Interviewer: The target is an AAA family ATPase from Streptomyces, possibly just one domain of it: MSETFELMAQLTGDRPRCEEHDQFLPCMHWGCSSQFDEAPPDGGEVDSGDQQAVGGVNERSPRLDWFEAFSTDFSKVDWLPGKFMEQGQQVALVGDGKVGKTLIVHDWLYRCVTGRPFLGDQRRERLRVLYFDRENSLRDIVTRMMAFGAKPEDLQERFDYRRFPKFSGGLDAAPIAIAELMEIVECSEPDVVVLDTVSRFIEGKENDSDTWLALYRRLHAPLKDRGIACVRLDHMGKDSERGSRGSSAKSQDVDHVWELSRVDETSTHDETGDTVITTIRMKRTHTRTGIGDDVINIVRRGHKGLSGLWTPGMTRHEITDASEQRQQDQLIQTYVDELLARNAPPLGRDKLREWCAAKGVNFPGKDTVAAEVTKRFKAQRGA

The starting minibinder is: SKRERLEREIFILMITYDLLNIMKQYTEKNYPGDPDGIRIVSILNGMIMIVYYMLVDKQHELEDL

Predicted structure:
Amino acid sequence: MSETFELMAQLTGDRPRCEEHDQFLPCMHWGCSSQFDEAPPDGGEVDSGDQQAVGGVNERSPRLDWFEAFSTDFSKVDWLPGKFMEQGQQVALVGDGKVGKTLIVHDWLYRCVTGRPFLGDQRRERLRVLYFDRENSLRDIVTRMMAFGAKPEDLQERFDYRRFPKFSGGLDAAPIAIAELMEIVECSEPDVVVLDTVSRFIEGKENDSDTWLALYRRLHAPLKDRGIACVRLDHMGKDSERGSRGSSAKSQDVDHVWELSRVDETSTHDETGDTVITTIRMKRTHTRTGIGDDVINIVRRGHKGLSGLWTPGMTRHEITDASEQRQQDQLIQTYVDELLARNAPPLGRDKLREWCAAKGVNFPGKDTVAAEVTKRFKAQRGA
Amino acid sequence: SKRERLEREIFILMITYDLLNIMKQYTEKNYPGDPDGIRIVSILNGMIMIVYYMLVDKQHELEDL
Repeated sequence: MSETFELMAQLTGDRPRCEEHDQFLPCMHWGCSSQFDEAPPDGGEVDSGDQQAVGGVNERSPRLDWFEAFSTDFSKVDWLPGKFMEQGQQVALVGDGKVGKTLIVHDWLYRCVTGRPFLGDQRRERLRVLYFDRENSLRDIVTRMMAFGAKPEDLQERFDYRRFPKFSGGLDAAPIAIAELMEIVECSEPDVVVLDTVSRFIEGKENDSDTWLALYRRLHAPLKDRGIACVRLDHMGKDSERGSRGSSAKSQDVDHVWELSRVDETSTHDETGDTVITTIRMKRTHTRTGIGDDVINIVRRGHKGLSGLWTPGMTRHEITDASEQRQQDQLIQTYVDELLARNAPPLGRDKLREWCAAKGVNFPGKDTVAAEVTKRFKAQRGA
Repeated sequence: SKRERLEREIFILMITYDLLNIMKQYTEKNYPGDPDGIRIVSILNGMIMIVYYMLVDKQHELEDL
């Protein structure tokens, strides 16, 4: 009999049974009373120091000490690298496949486990990461890590990566699956847990609020109680009915919801290959605390060599200067608004410049600005 | 300067990395299943890994400046 089989038997065998009907409590037999089904197990923390009889009301549900609470320094926020979540928070990160949601998360986690800066944030203490992946091929994972410049020794000790983990049911529905996950958590001792993607770990319907409420109760609340941060990755692009309902249930439970969108992507070719620059907007659409920024503008820079492979160590995510970006966006929109007001024709950049000169309409002289004005004007005119 | 020298070394290593991978891709495409082709790919893989570590080490050194 395997150790795993014995453990599973112990977990189910410790659960009380109705003596009359031989069913786990609560007894589903009509008219039968039950006593222990919804009570959490009495699983006090295994602490080498204090195993004495503990059962008082205040120890199971401790009172807040208001004097201690008021003396706490809340100006000291325990940010994870990138300042989009605090240690111990439960966060949803939502984006479609074109954004590269997993790519930015892998870069972030590489920075976390190596103690390297992420998005301008300095973090000296290396974190431990536990990544549950039911989405990505091994080739994609390795290719991304090489693009960031990771070495196996940078990852081996602190980046605990589990591909296609075996859980006995959905994390929203099956206590045994949660027990299996928490066993790994106790061995790994992570600071951060990641689910990629969360839809791969649930049994319930994604548009049913009960699914997400159950997931929070079974997974996120215990992780949060242990001070373990969690990021769940999710897809955007559900239909309006599914997305609207699912979005509401998802936002009620977690500390933050971040939506990633690709604002722009350019590729320039030269003698070394292609330089790819992707502008990403990370927008917080829900927050319990309001602490931190609601928008983070990110640039991903990468290089694809002449071999067609991503150049090792050349992929980076960096924060964009938000004030300069806002000023340029406003300037561009001013030009676009004038073109719309003057009923300009949907011409290419050079022809539009000529038209503006002939009509006395202000048009940018710098070609890169003019190209962006032309692109946005055509998009807004056609809308 | 030390920064400029590291940047040149990184550039050379980037080109070398691409060249070795292009040679690997060419060999795999034109000599699939050929024992000599398999041996050449094995040698190229070894060289690619050496250049990978050199490239990454230089990039980390540049980051520490």

Designer: Every structure and outcome here is a computed prediction, not a laboratory measurement.

Interviewer: What does Gln59Asn, in the binder's second helix, do to binding?

Designer: Predicted binding is about unchanged. The shorter amide keeps the hydrogen bond to the backbone of the target's Pro312, though it no longer rests against Gly313. The starting design remains the parent, the best so far, on which the next step builds.

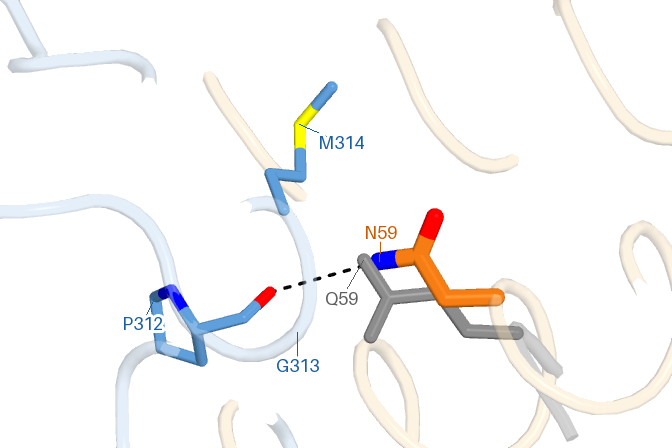
Gln59Asn near the target's Pro312 and Gly313, with the old side chain gray, the new one orange and target residues blue. Dashes in these pictures mark polar contacts in a single prediction; the text follows the consensus of the predictions, so the two can differ.

Interviewer: Is binding better after Val56Ile, on the same helix?

Designer: Not better; it is predicted to be similar. Valine lies against the target's Gly149 and Lys151, and isoleucine also reaches Pro312. The extra carbon apparently fits but adds little, so valine stays.

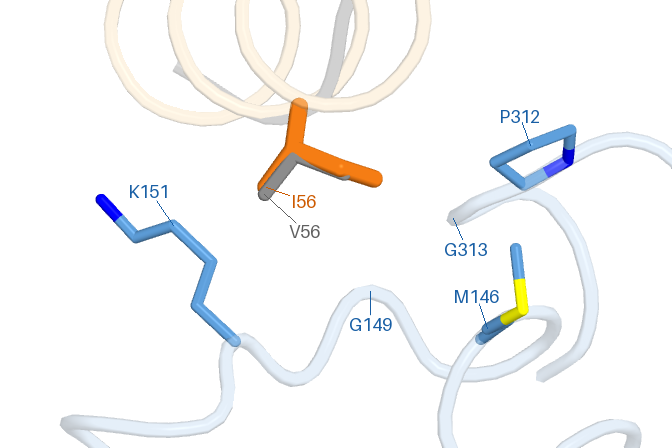
Val56Ile with the target's Gly149, Lys151 and Pro312.

Interviewer: Is the Asp18His version, changed in the first helix, a better binder than the parent?

Designer: Yes, it's predicted to be better. Aspartate hydrogen-bonds to the target's Ser307 and to the loop backbone at Leu306 and Ser307. Histidine gives up the backbone bonds, keeps a bond to Ser307, and both touches and hydrogen-bonds to Thr311. Bridging these hydroxyl-bearing residues with a ring may suit the loop better. This becomes the parent.

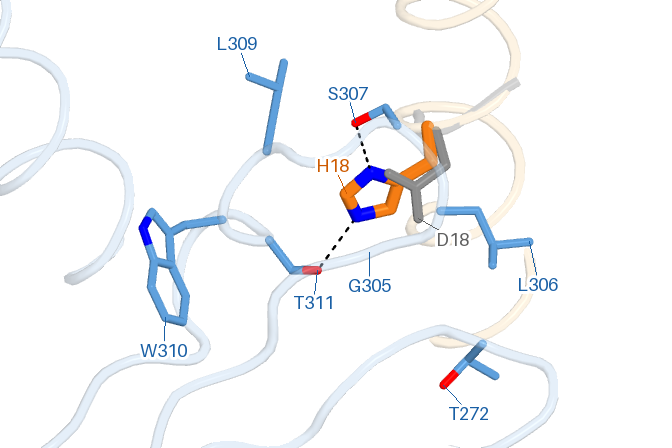
Asp18His beside the target's loop from Gly305 to Thr311.

Interviewer: Does Glu63Trp, near the end of the second helix, hold the target more tightly?

Designer: Seemingly not; its modelled grip stays similar. Glutamate forms salt bridges with the target's Arg111, Arg116 and Arg316. Tryptophan lies against the same arginines, and the binder's Asp64 picks up a salt bridge to Arg116. Arginine pairs well with both acids and aromatic rings, which may explain the even trade. Glu63 stays.

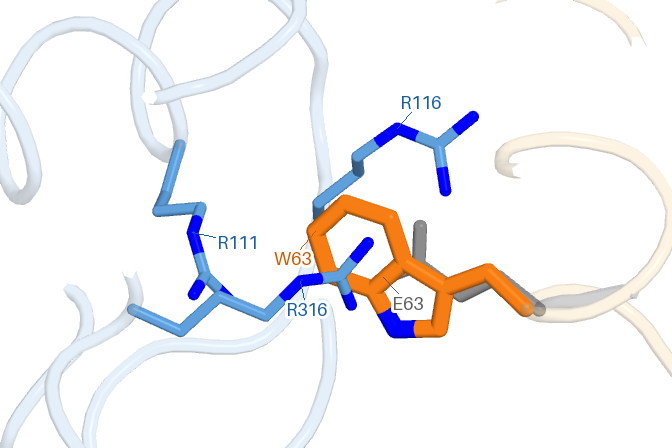
Glu63Trp with the target's Arg111, Arg116 and Arg316, the old binder overlaid on the new pose.

Interviewer: Characterise the effect of Leu55Asn, Val56Ala and Glu63Ala together.

Designer: Very unfavourable: predicted binding suffers badly, and no reliable bound arrangement emerges. In the parent, Leu55 covers the target's Pro312, Val56 meets Gly149 and Lys151, and Glu63 pairs with the arginines. Removing nonpolar surface and charge pairing at once probably costs too much, but no single change can be blamed. All are dropped.

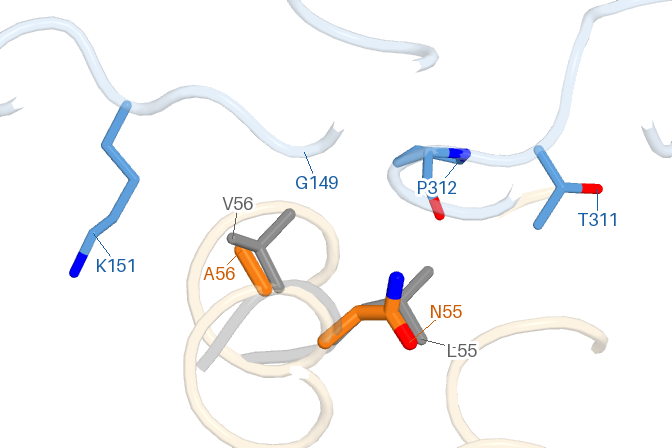
Val56Ala and Leu55Asn, overlaid on the parent's pose, near the target's Gly149, Lys151 and Pro312.

Interviewer: What consequence does Asn21Glu have, back in the first helix?

Designer: Essentially none is predicted. Both side chains lean on the target's Leu309, which offers no partner for a charge. The binder's Tyr53 gains a hydrogen bond to the target's Glu153, without overall benefit. Asn21 stays.

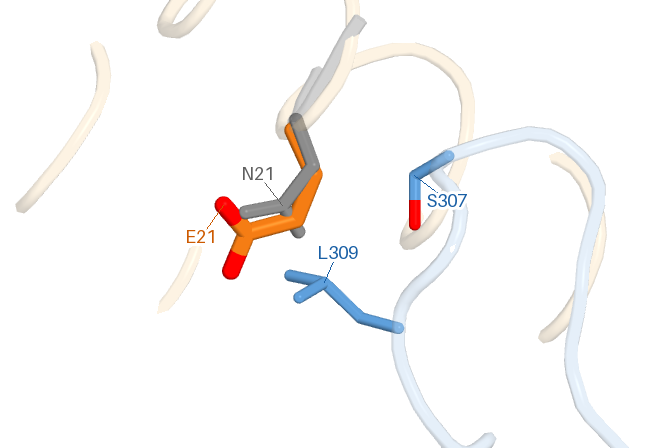
Asn21Glu beside the target's Ser307 and Leu309.

Interviewer: Is binding better after Met14Ser, Gln59Ala and His60Trp?

Designer: Better, yes, in the prediction. In the first helix, Ser14 only grazes the target, where methionine lay against Thr272, Thr311 and Met314. Ala59 still touches Gly313 but loses the bond to Pro312's backbone. Trp60 keeps histidine's hydrogen bonds to the target's Tyr110 and Gly149 backbone, and extends its packing from Arg116 to Tyr110, Arg111 and Arg316. The binder's Glu63 meanwhile lets go of Arg116.

A broad ring among arginines is a plausible source of the gain, but the changes come together, so credit is uncertain. All three enter the parent.

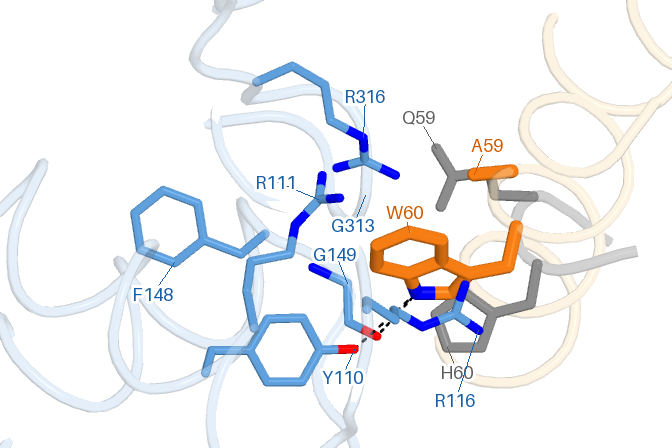
His60Trp and Gln59Ala with the target's Tyr110, Arg111, Arg116, Gly149, Gly313 and Arg316.

Interviewer: Does a version with His18Asp, Tyr53Lys and Trp60His beat the parent?

Designer: No, it's predicted to be a poorer binder. Asp18 loses the target's Leu309 and Thr311, and His60 covers less of the arginine cluster. In the second helix, Tyr53 touches the target's Lys151 and bonds to Glu153, whereas Lys53 finds no lasting partner. The result fits the earlier preference for His18, though the losses can't be separated. The parent stands.

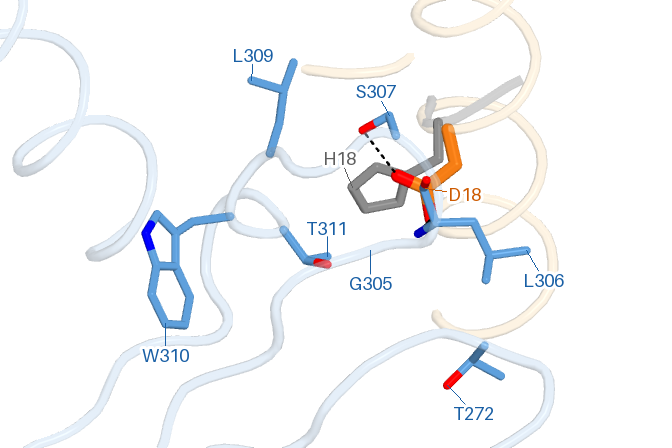
His18Asp with the target's Gly305, Leu306, Ser307, Leu309 and Thr311.

Interviewer: Does Asp64His, at the tip of the second helix, tighten the hold?

Designer: Seemingly not; the modelled grip loosens. Aspartate has a salt bridge to the target's Arg116, while histidine makes no stable contact. The binder's Trp60 also loses touch with Tyr110 and Arg111, so the acid may help organise this whole corner. Asp64 stays.

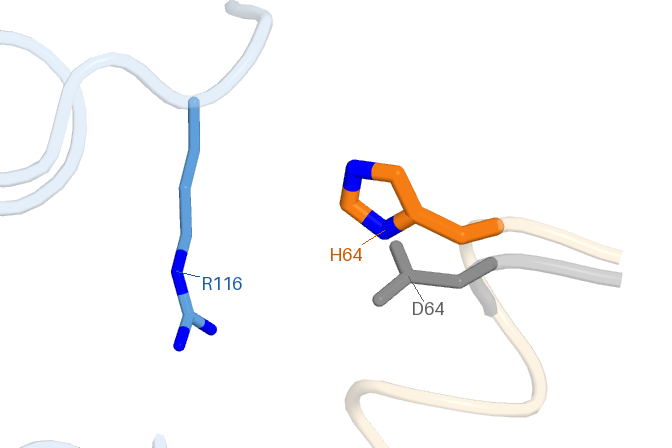
Asp64His beside the target's Arg116.

Interviewer: How would you characterise Tyr53Arg?

Designer: Favourable: predicted binding improves. Tyrosine's hydrogen bond to the target's Glu153 becomes a salt bridge, apparently outweighing the like charge of nearby Lys151. Lysine made no such bridge here, albeit alongside other changes, so arginine's reach and broad hydrogen-bonding tip may matter as well as its charge. Arg53 joins the parent.

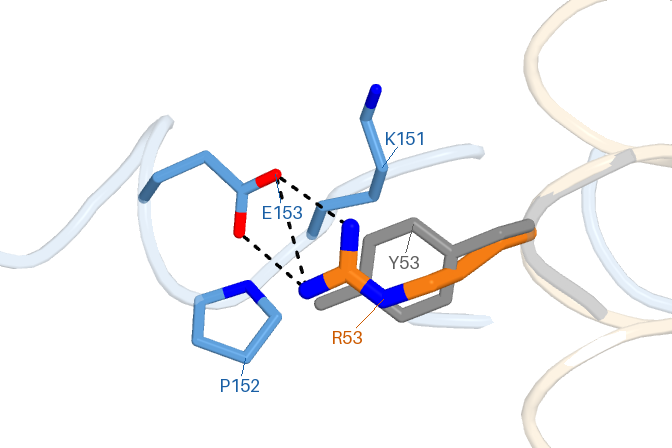
Tyr53Arg with the target's Lys151, Pro152 and Glu153.

Interviewer: What does Tyr17Gln, in the first helix, do to binding?

Designer: Predicted binding becomes much weaker. Tyrosine lies against the target's Pro312, which glutamine scarcely reaches. The binder shifts: its His18 loses Gly305 and the bond to Ser307, its Ile15 leaves Thr272, and its Glu63 comes near the target's similarly charged Glu318. Aromatic rings sit well on proline, and this one probably anchors the helix. Tyr17 stays.

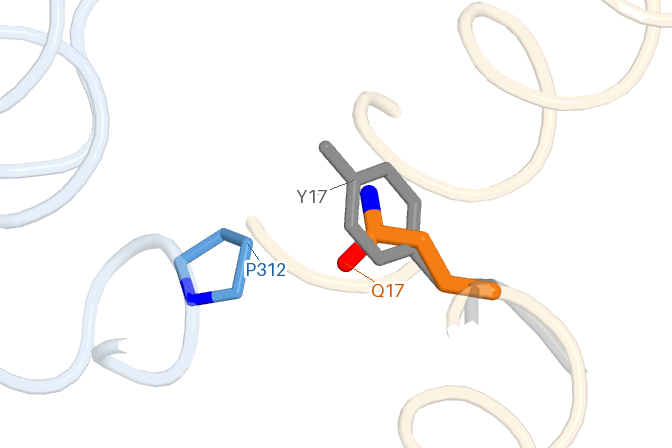
Tyr17Gln at the target's Pro312, the old binder overlaid on the new pose.

Interviewer: Is binding better after Asn21Lys, Val56Ile and Ala59Asp?

Designer: No, it's predicted to be far worse, with no trustworthy placement of the binder. In the parent, Asn21 touches the target's Leu309, Val56 meets Gly149, Lys151 and Pro312, and Ala59 sits against Gly313. Isoleucine was tolerated on the starting design, so suspicion leans toward the new charges beside uncharged surfaces. Yet position 21 accepted glutamate, and the cause remains unresolved. None is kept.

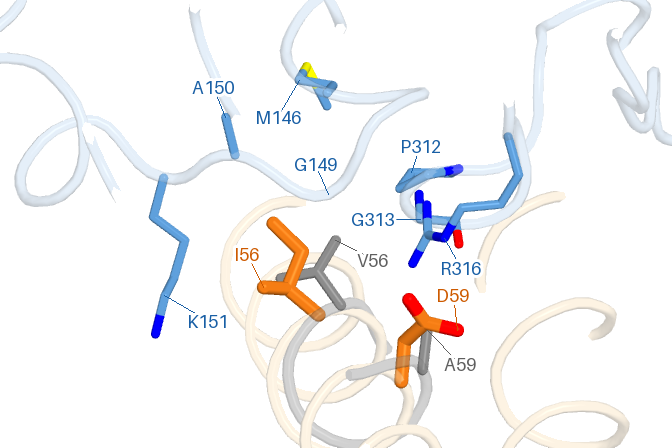
Val56Ile and Ala59Asp, overlaid on the parent's pose, near the target's Gly149, Lys151, Pro312 and Gly313.

Interviewer: Is the version with Leu55Asn, Trp60Phe and Glu63Arg better than the parent?

Designer: No, it's predicted to be far poorer, again without a dependable bound structure. Asparagine replaces the nonpolar cover on the target's Pro312. Phenylalanine cannot make tryptophan's side-chain hydrogen bonds, and Arg63 would face the target's Arg111 and Arg316 with a like charge. Any of these could contribute. The parent stays.

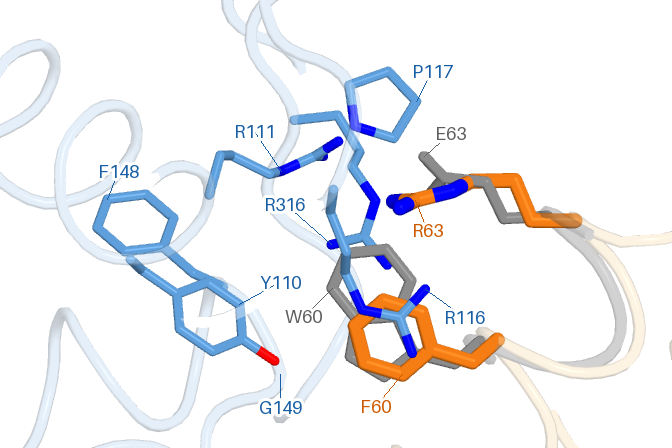
Trp60Phe and Glu63Arg, overlaid on the parent's pose, near the target's Tyr110, Arg111, Arg116 and Arg316.

Interviewer: Which design comes out best overall?

Designer: The one carrying Met14Ser, Asp18His, Tyr53Arg, Gln59Ala and His60Trp. It is predicted to bind far better than the start, with a confidently modelled interface: SKRERLEREIFILSITYHLLNIMKQYTEKNYPGDPDGIRIVSILNGMIMIVYRMLVDKAWELEDL

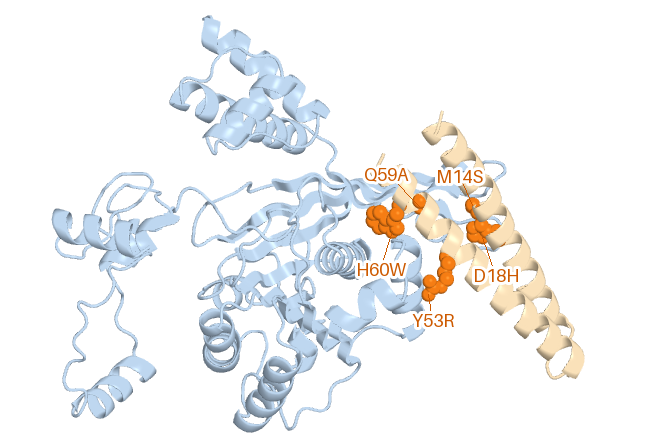
The final complex, with the target pale blue, the binder pale orange and side chains that differ from the start as orange spheres.

Interviewer: What does this target want from a binder?

Designer: The predictions favour aromatic and nonpolar cover around the target's Pro312, from the binder's Tyr17, Tyr52, Leu55 and Val56, with histidine at 18 bridging the target's Ser307 and Thr311. At the target's arginine cluster, they favour the binder's Trp60 flanked by acids at 63 and 64, although tryptophan also serves at 63. The binder's Arg53 pairs with the target's Glu153, and its Asp57 with Lys151.

They argue against trading Tyr17's ring for an amide or losing the acid at 64. More tentatively, since these appear only in combinations, avoid a polar residue at 55, an acid at 59 and a positive charge at 63.